A phenylalanine on a helix near the start of the target chain formed the centre of this binding site. The target was a bacterial DUF5659 domain-containing protein, and the binder a three-helix minibinder of 70 residues.

Target sequence: MGATGISFFVFMNDYINIEIEYRVKDLYEASFLYASGINLLRLERDKANYYFIFSDRHQCEKLRDLYWSYNASINAKKLVDSIKSLKERLFSNER

Starting binder: SLEEEAAALFVRAMRYARRDPRVMRRLIELRDEFGRRLAAARSPEELRRAYAEGLRIARERLLEILRDAQ

This is the structural model for those sequences.
């Protein structure tokens, strides 16, 4: 399709995705989000780094603030299992 | 142009959507409806008409969203 034919649709998509997706590099923050039930959408590669992309940016930002302020509470085994799961995804995605 | 007007209205509506999940849901629904209309087109001519009609609908919907949010 030509640029004029779909440009408004692409514009809306980009603008919305910036507002609703949450991007995080830190494995342990991502593991907390994952263990908290936030949907992990994909991994994105930027040069030598991988980023975890989650849905629900607003909720992720609330959880991020709890995590980094030492105010997060979560089941210990659930967190450890999430760390293992995300590490496995990183290694699989490197192939 | 209608496309420029719709884009400007969308940016204005996104300001409200950042603070109000109901507005964000309406904008996501608008995007999804627009996309479905384009996906239904089976020829370049149908796509042009679908895009033009989608823009008219989007403009009207965005004006409604902005009126409701003010």
């Amino acid at each position: 399709m030509g640029a004029t034919g779909i440009s408004f649709f692409v514009f809306m998509n980009d603008y919305i995705n910036i507002e609703i997706e949450y991007r995080v590099k830190d494995l342990y923050e991502a593991s907390f989000l994952y263990a908290s039930g936030i949907n992990l959408l994909r991994l994105e590669r930027d040069k030598a780094n991988y980023y975890f992309i989650f849905s629900d940016r607003h909720q992720c930002e609330k959880l991020r603030d709890l995590y980094w302020s030492y105010n997060a509470s979560i089941n210990a085994k659930k967190l450890v299992d999430s760390i293992k799961s995300l590490k496995e995804r990183l290694f699989s995605n490197e192939r | 142009s209608l496309e420029e007007e719709a884009a400007a209205l969308f940016v204005r509506a996104m300001r409200y959507a950042r603070r109000d999940p109901r507005v964000m849901r309406r904008l996501i629904e608008l995007r999804d409806e627009f996309g479905r209309r384009l996906a239904a087109a089976r020829s370049p001519e149908e796509l042009r008409r679908a895009y033009a009609e989608g823009l008219r609908i989007a403009r009207e919907r965005l004006l409604e969203i902005l009126r409701d949010a003010q």

That phenylalanine, Phe8, was touched by all three binder helices. Beside it, the target's Phe9, Phe11, Met12, Tyr15, Ile16 and Ile20 formed a largely hydrophobic strip, bordered by polar Ser7, Asn13 and Glu19. All structures and binding outcomes here came from computation, and none was measured. Each variant changed the binder alone and was compared with the best design so far.

## E3K and F34Y

The pair E3K and F34Y was predicted to be neutral. On the binder's first helix, Lys3 kept the glutamate's hydrogen bond to target Ser7. On the second, Tyr34 kept the phenylalanine's packing and bonded to the backbone of target Gly5. Binder Tyr51 lost its hydrogen bonds, perhaps cancelling the gain.

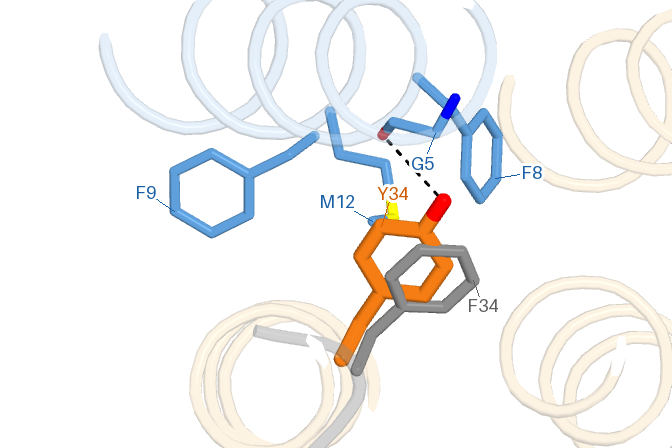
F34Y beside target Gly5, Phe8, Phe9 and Met12, with the old side chain gray, the new one orange and target residues blue. Dashes in these pictures mark polar contacts in a single prediction; some don't hold up in repeat predictions, and the text doesn't count them.

## A7L and Y51A

Together, A7L and Y51A were predicted to boost binding, and both were carried forward. Binder Leu7 offered more hydrophobic surface than alanine to target Phe8 and Phe11. On the third helix, Ala51 gave up the tyrosine's hydrogen bonds and touched only target Gly5, while binder Glu3 bonded to the Phe8 backbone instead. Either better packing or relief of crowding could have been responsible.

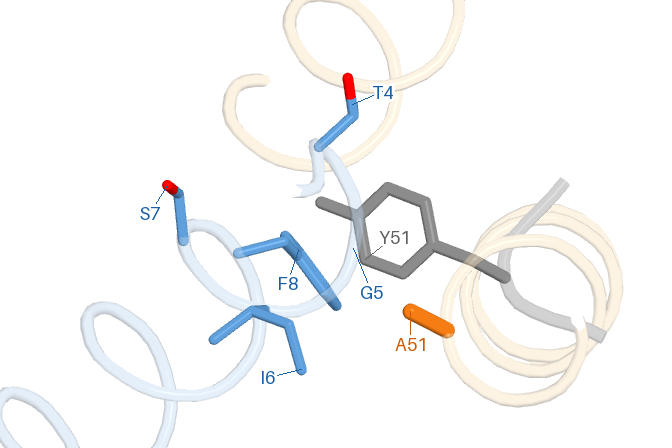
Y51A beside target Thr4, Gly5, Ile6, Ser7 and Phe8.

## A51L and L55M

With A51L and L55M, the modelled interaction was essentially unchanged. Binder Leu51 reached beyond target Gly5 to Gly2 and Ile6, and Met55 matched the leucine's contacts with Gly5 and Phe8. Binder Phe10 lost contact with Phe8, so packing seemed to be redistributed. Neither change was kept.

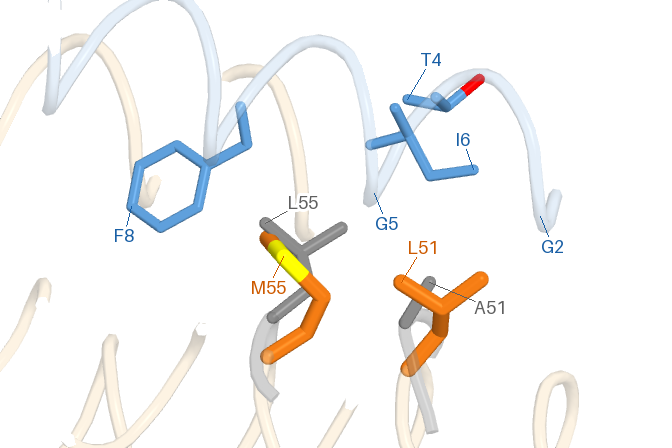
A51L and L55M near target Gly2, Gly5, Ile6 and Phe8.

## V11K and F34I

V11K with F34I was predicted to be tolerated. Binder Lys11 lay against target Phe11 as valine had, plausibly through its hydrocarbon stem. Binder Ile34 retained target Phe9 but lost the ring's contacts with Gly5, Phe8 and Met12, at surprisingly little cost.

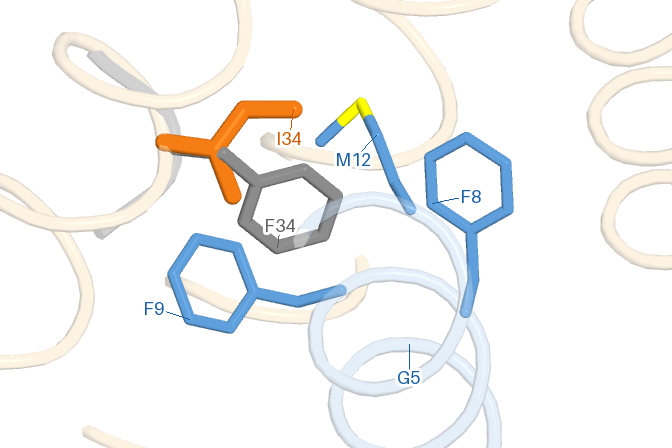
F34I beside target Gly5, Phe8, Phe9 and Met12.

## L7N and R18N

The variant carrying L7N and R18N was predicted to bind worse. Binder Asn7 put a polar amide against target Phe11 and no longer touched Phe8. Binder Asn18, short and uncharged, lost the arginine's salt bridge to target Glu19 and hydrogen bond to Tyr15. Either loss might have contributed.

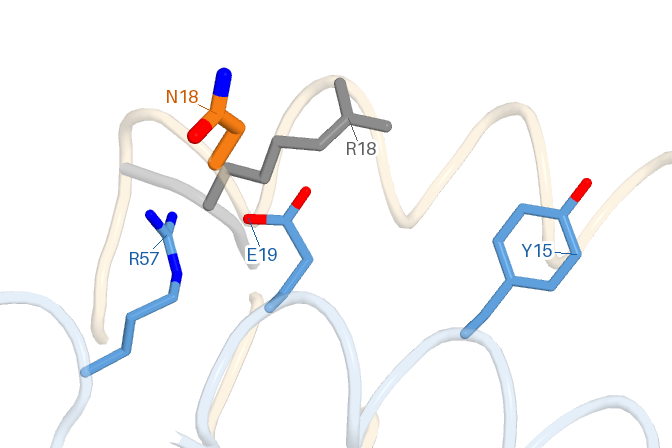
R18N near target Tyr15, Glu19 and Arg57.

## L7R and A8P

Introducing L7R and A8P was predicted to be neutral. Binder Arg7 preserved the packing on target Phe8 and Phe11 and added a hydrogen bond to Ser7, its long stem apparently standing in for leucine. Binder position 8 made no lasting target contact as either alanine or proline.

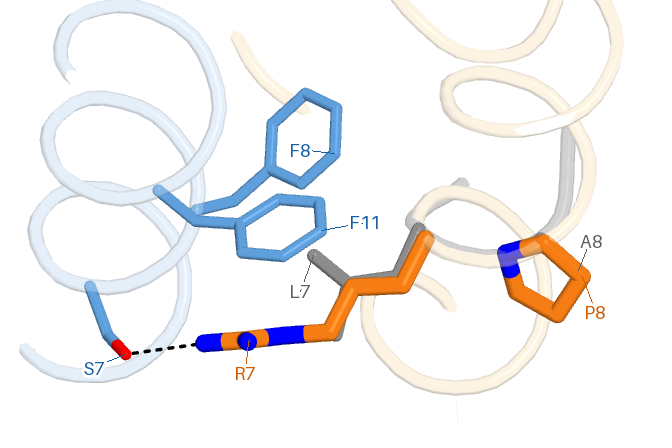
L7R and A8P near target Ser7, Phe8 and Phe11.

## L7V and R18P

L7V and R18P left predicted binding about the same. Binder Val7 still touched target Phe8 and Phe11, whereas Pro18 only grazed Glu19. The salt bridge thus looked dispensable, suggesting that the earlier asparagine pair had suffered mainly at position 7.

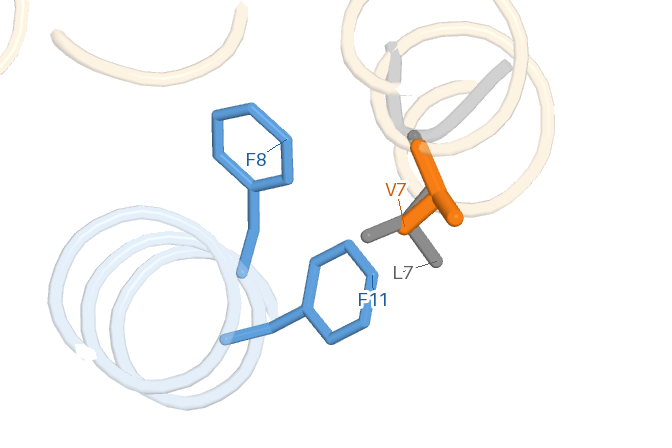
L7V against target Phe8 and Phe11.

## E3N and G35W

The combination of E3N and G35W was predicted to be tolerated. Binder Asn3 stayed against target Thr4 but lost the glutamate's bond to the Phe8 backbone. Binder Trp35 leaned on target Phe9, which glycine had scarcely reached, yet the added aromatic surface brought no net gain.

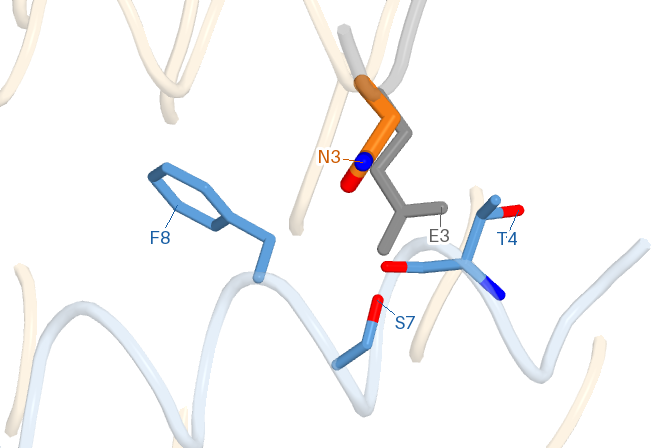
E3N near target Thr4, Ser7 and Phe8.

## M24G and L55M

With M24G and L55M, the modelled interaction became much stronger, and both changes were carried forward. Binder Met24, on the second helix, had rested on target Glu19 and Ile20. Glycine hardly touched Ile20, but binder Met14, Ala17 and Leu27 now closed around it. Binder Met55 kept the leucine's contacts with target Gly5 and Phe8.

L55M had brought no gain alongside A51L, so the likelier explanation was that removing the side chain at position 24 let Ile20 settle between the binder helices. No variant tested M24G alone.

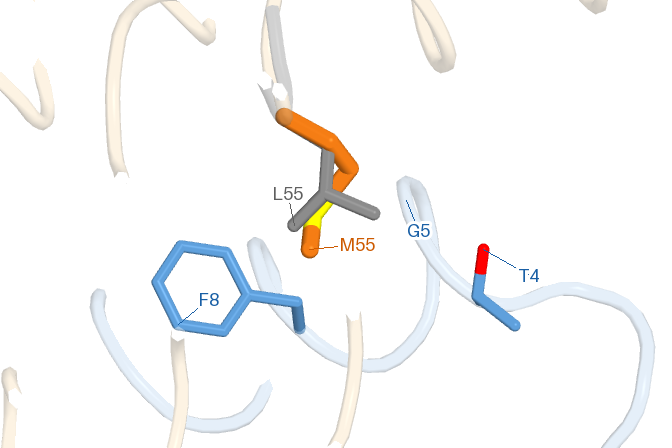
L55M near target Thr4, Gly5 and Phe8, with the old binder laid onto the new pose.

## A6L and R48E

A6L with R48E was predicted to be neutral. Binder Leu6 touched target Phe8 as alanine had, while binder Met55 and Ala58 lost that ring, suggesting that little spare room surrounded it. Binder Glu48 merely brushed the start of the target chain, where arginine had made no steady contact.

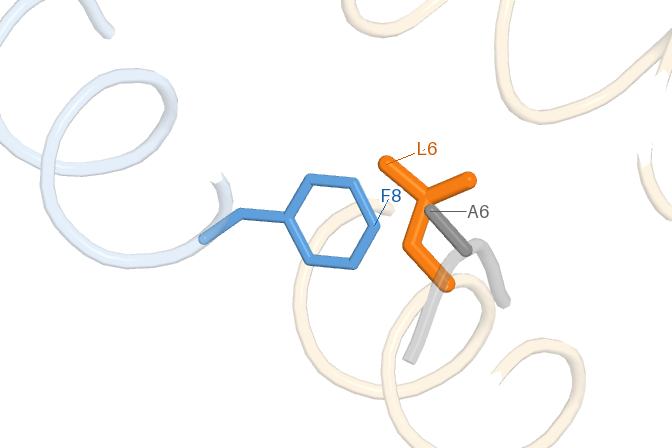
A6L against target Phe8.

## A6L and F10M

Pairing A6L with F10M made little difference to predicted binding. Binder Leu6 again met target Phe8. In the middle of the first helix, the flexible Met10 covered target Phe8, Phe11, Met12 and Tyr15, but not Ile16, which phenylalanine had also reached.

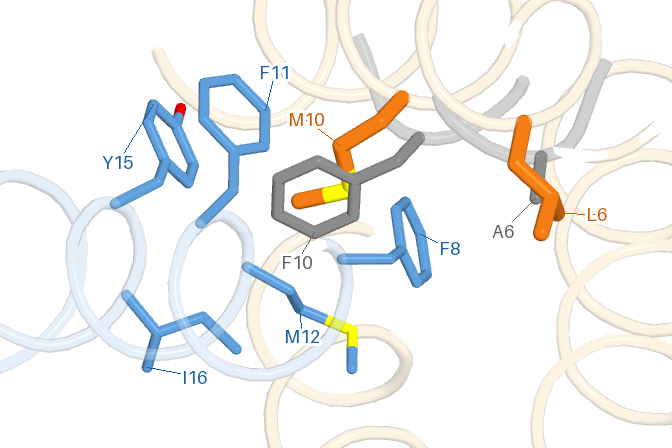
F10M and A6L beside target Phe8, Phe11, Met12, Tyr15 and Ile16.

## F10M and L30Y

F10M and L30Y were predicted to be tolerated. Binder Met10 this time lost both target Tyr15 and Ile16. Binder Tyr30 kept the leucine's contact with target Met12 and extended to Phe8, while binder Met14 shifted toward Phe11 and Met12, perhaps covering for the missing ring.

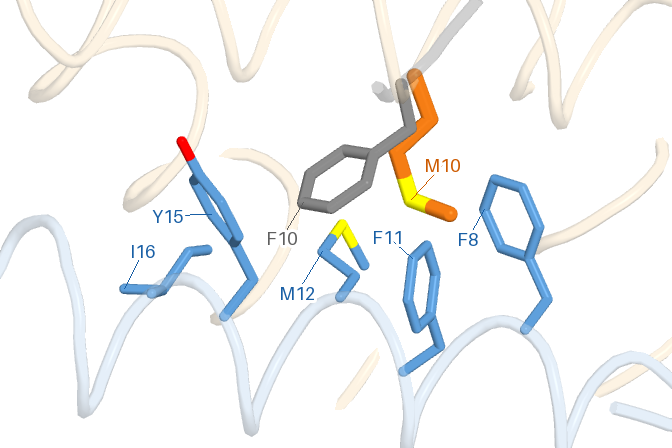
F10M beside target Phe8, Phe11, Met12, Tyr15 and Ile16.

## E3A and M55D

After E3A and M55D, the modelled interaction held about level. Binder Ala3 touched target Thr4 as glutamate had. Binder Asp55 exchanged packing on target Gly5 and Phe8 for a hydrogen bond to the Gly5 backbone. Backbone amides at the start of a helix often suit a carboxylate, which may have compensated.

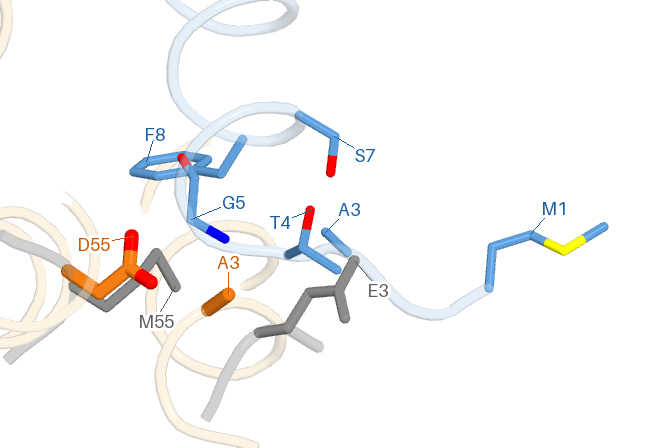
E3A and M55D near target Thr4, Gly5, Ser7 and Phe8.

## A6V and L30W

The changes A6V and L30W were predicted to be neutral. Binder Val6 maintained alanine's contact with target Phe8, and Trp30 spanned Met12 and Phe8 where leucine had met only Met12. Binder Ala58 lost Phe8, so the added bulk seemed to replace existing packing.

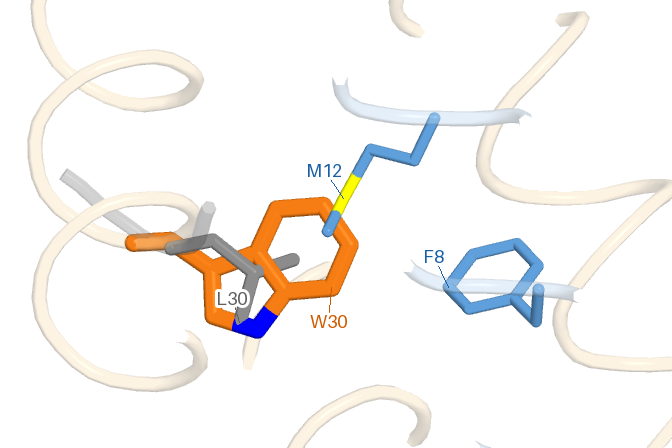
L30W against target Phe8 and Met12.

## R18H and L47M

With R18H and L47M, the binder was predicted to bind about as well as before. Binder His18 rested against target Glu19 without the arginine's salt bridge, again suggesting that the charge pair was optional. On the third helix, Met47 reproduced leucine's hydrophobic contact with target Ile6.

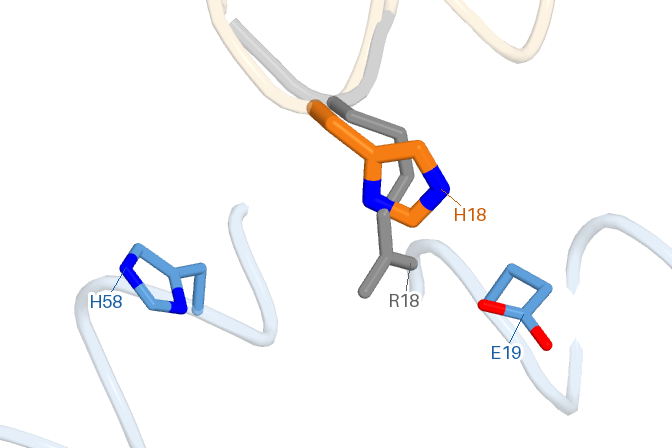
R18H near target Glu19 and His58.

## L27H and L30M

L27H together with L30M was predicted to be tolerated. Binder His27 kept leucine's contact with target Ile20 and added Ile16, its flat ring evidently able to pack despite its polarity. Binder Met30, a conservative replacement, stayed on target Met12.

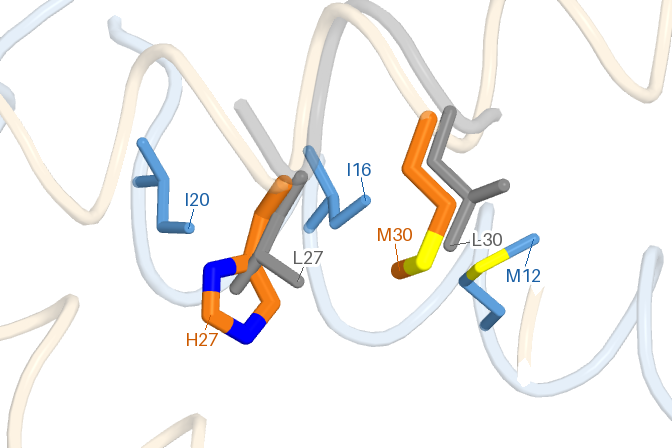
L27H and L30M beside target Met12, Ile16 and Ile20.

## G24M and I28E

G24M with I28E was predicted to be severely damaging. Binder Met24 regained target Ile20, which glycine had only skimmed, and binder Met14, Ala17 and Leu27 all lost it, reversing the earlier rearrangement. Binder Glu28 also forfeited isoleucine's packing on Ile20 and brought a charge near hydrophobic surface. The result supported a need for space at position 24, although the glutamate may have shared the blame.

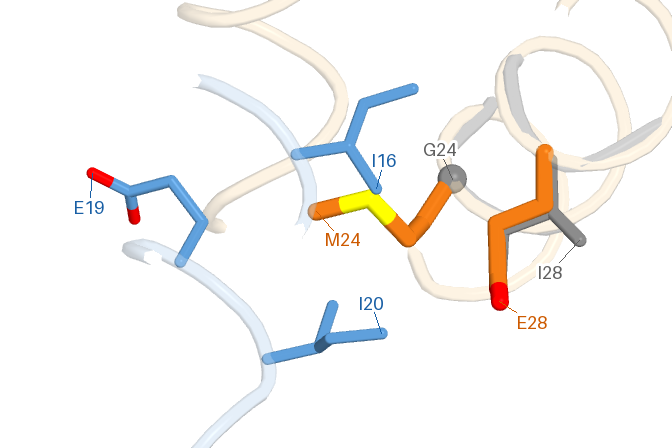
I28E and G24M near target Ile16, Glu19 and Ile20, with the old binder laid onto the new pose.

## F10L and L27A

F10L and L27A were predicted to be neutral. Binder Leu10 retained target Phe11 and Met12 but lost Phe8, Tyr15 and Ile16, and Ala27 touched Ile16 in place of Ile20. The contacts did not explain why this thinner packing cost so little.

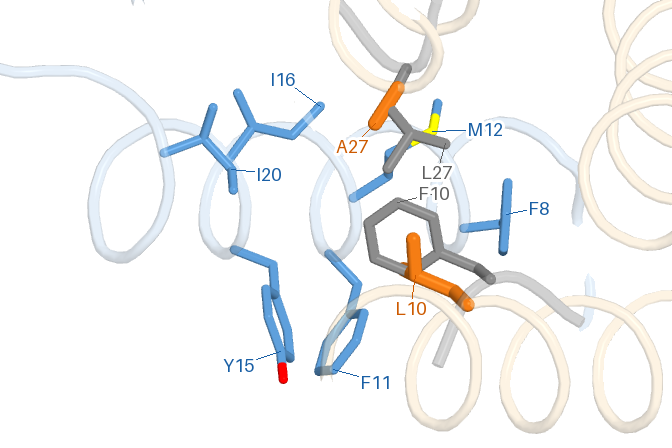
F10L and L27A beside target Phe8, Phe11, Met12, Tyr15, Ile16 and Ile20.

## The resulting design

The best design overall carried A7L, M24G, Y51A and L55M. It was predicted to bind far better than the starting binder, with a confidently modelled interface.

Final binder: SLEEEALALFVRAMRYARRDPRVGRRLIELRDEFGRRLAAARSPEELRRAAAEGMRIARERLLEILRDAQ

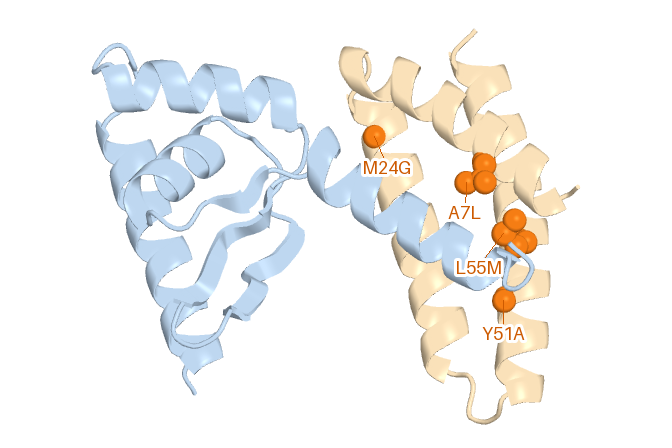
The final complex, with the target pale blue, the binder pale orange and side chains that differ from the start as orange spheres.

## What the target asked of a binder

The predictions favored a hydrophobic groove fitted to the target helix from Phe8 to Ile20. Around target Phe8, Phe11 and Met12, binder positions 7, 10, 30 and 34 carried much of the packing and accepted varied side chains with ample nonpolar surface. Leucine, valine and arginine all served at position 7, and alanine sufficed at 51, facing target Gly5. At the other end, the favored arrangement had glycine at binder position 24, with Met14, Ala17, Leu27 and Ile28 enclosing target Ile20.

Binder Arg31 packed along the strip, bonded to target Asn13 and Asn17 and paired with Glu21, but was never varied. The polar contacts of binder positions 3 and 18 appeared optional, and extra bulk near target Phe8 or Phe9 offered no predicted gain. Because the changes came in pairs, the cautions remained inferences: avoid a bulky residue at binder position 24, an acid at 28 and a short polar side chain at 7.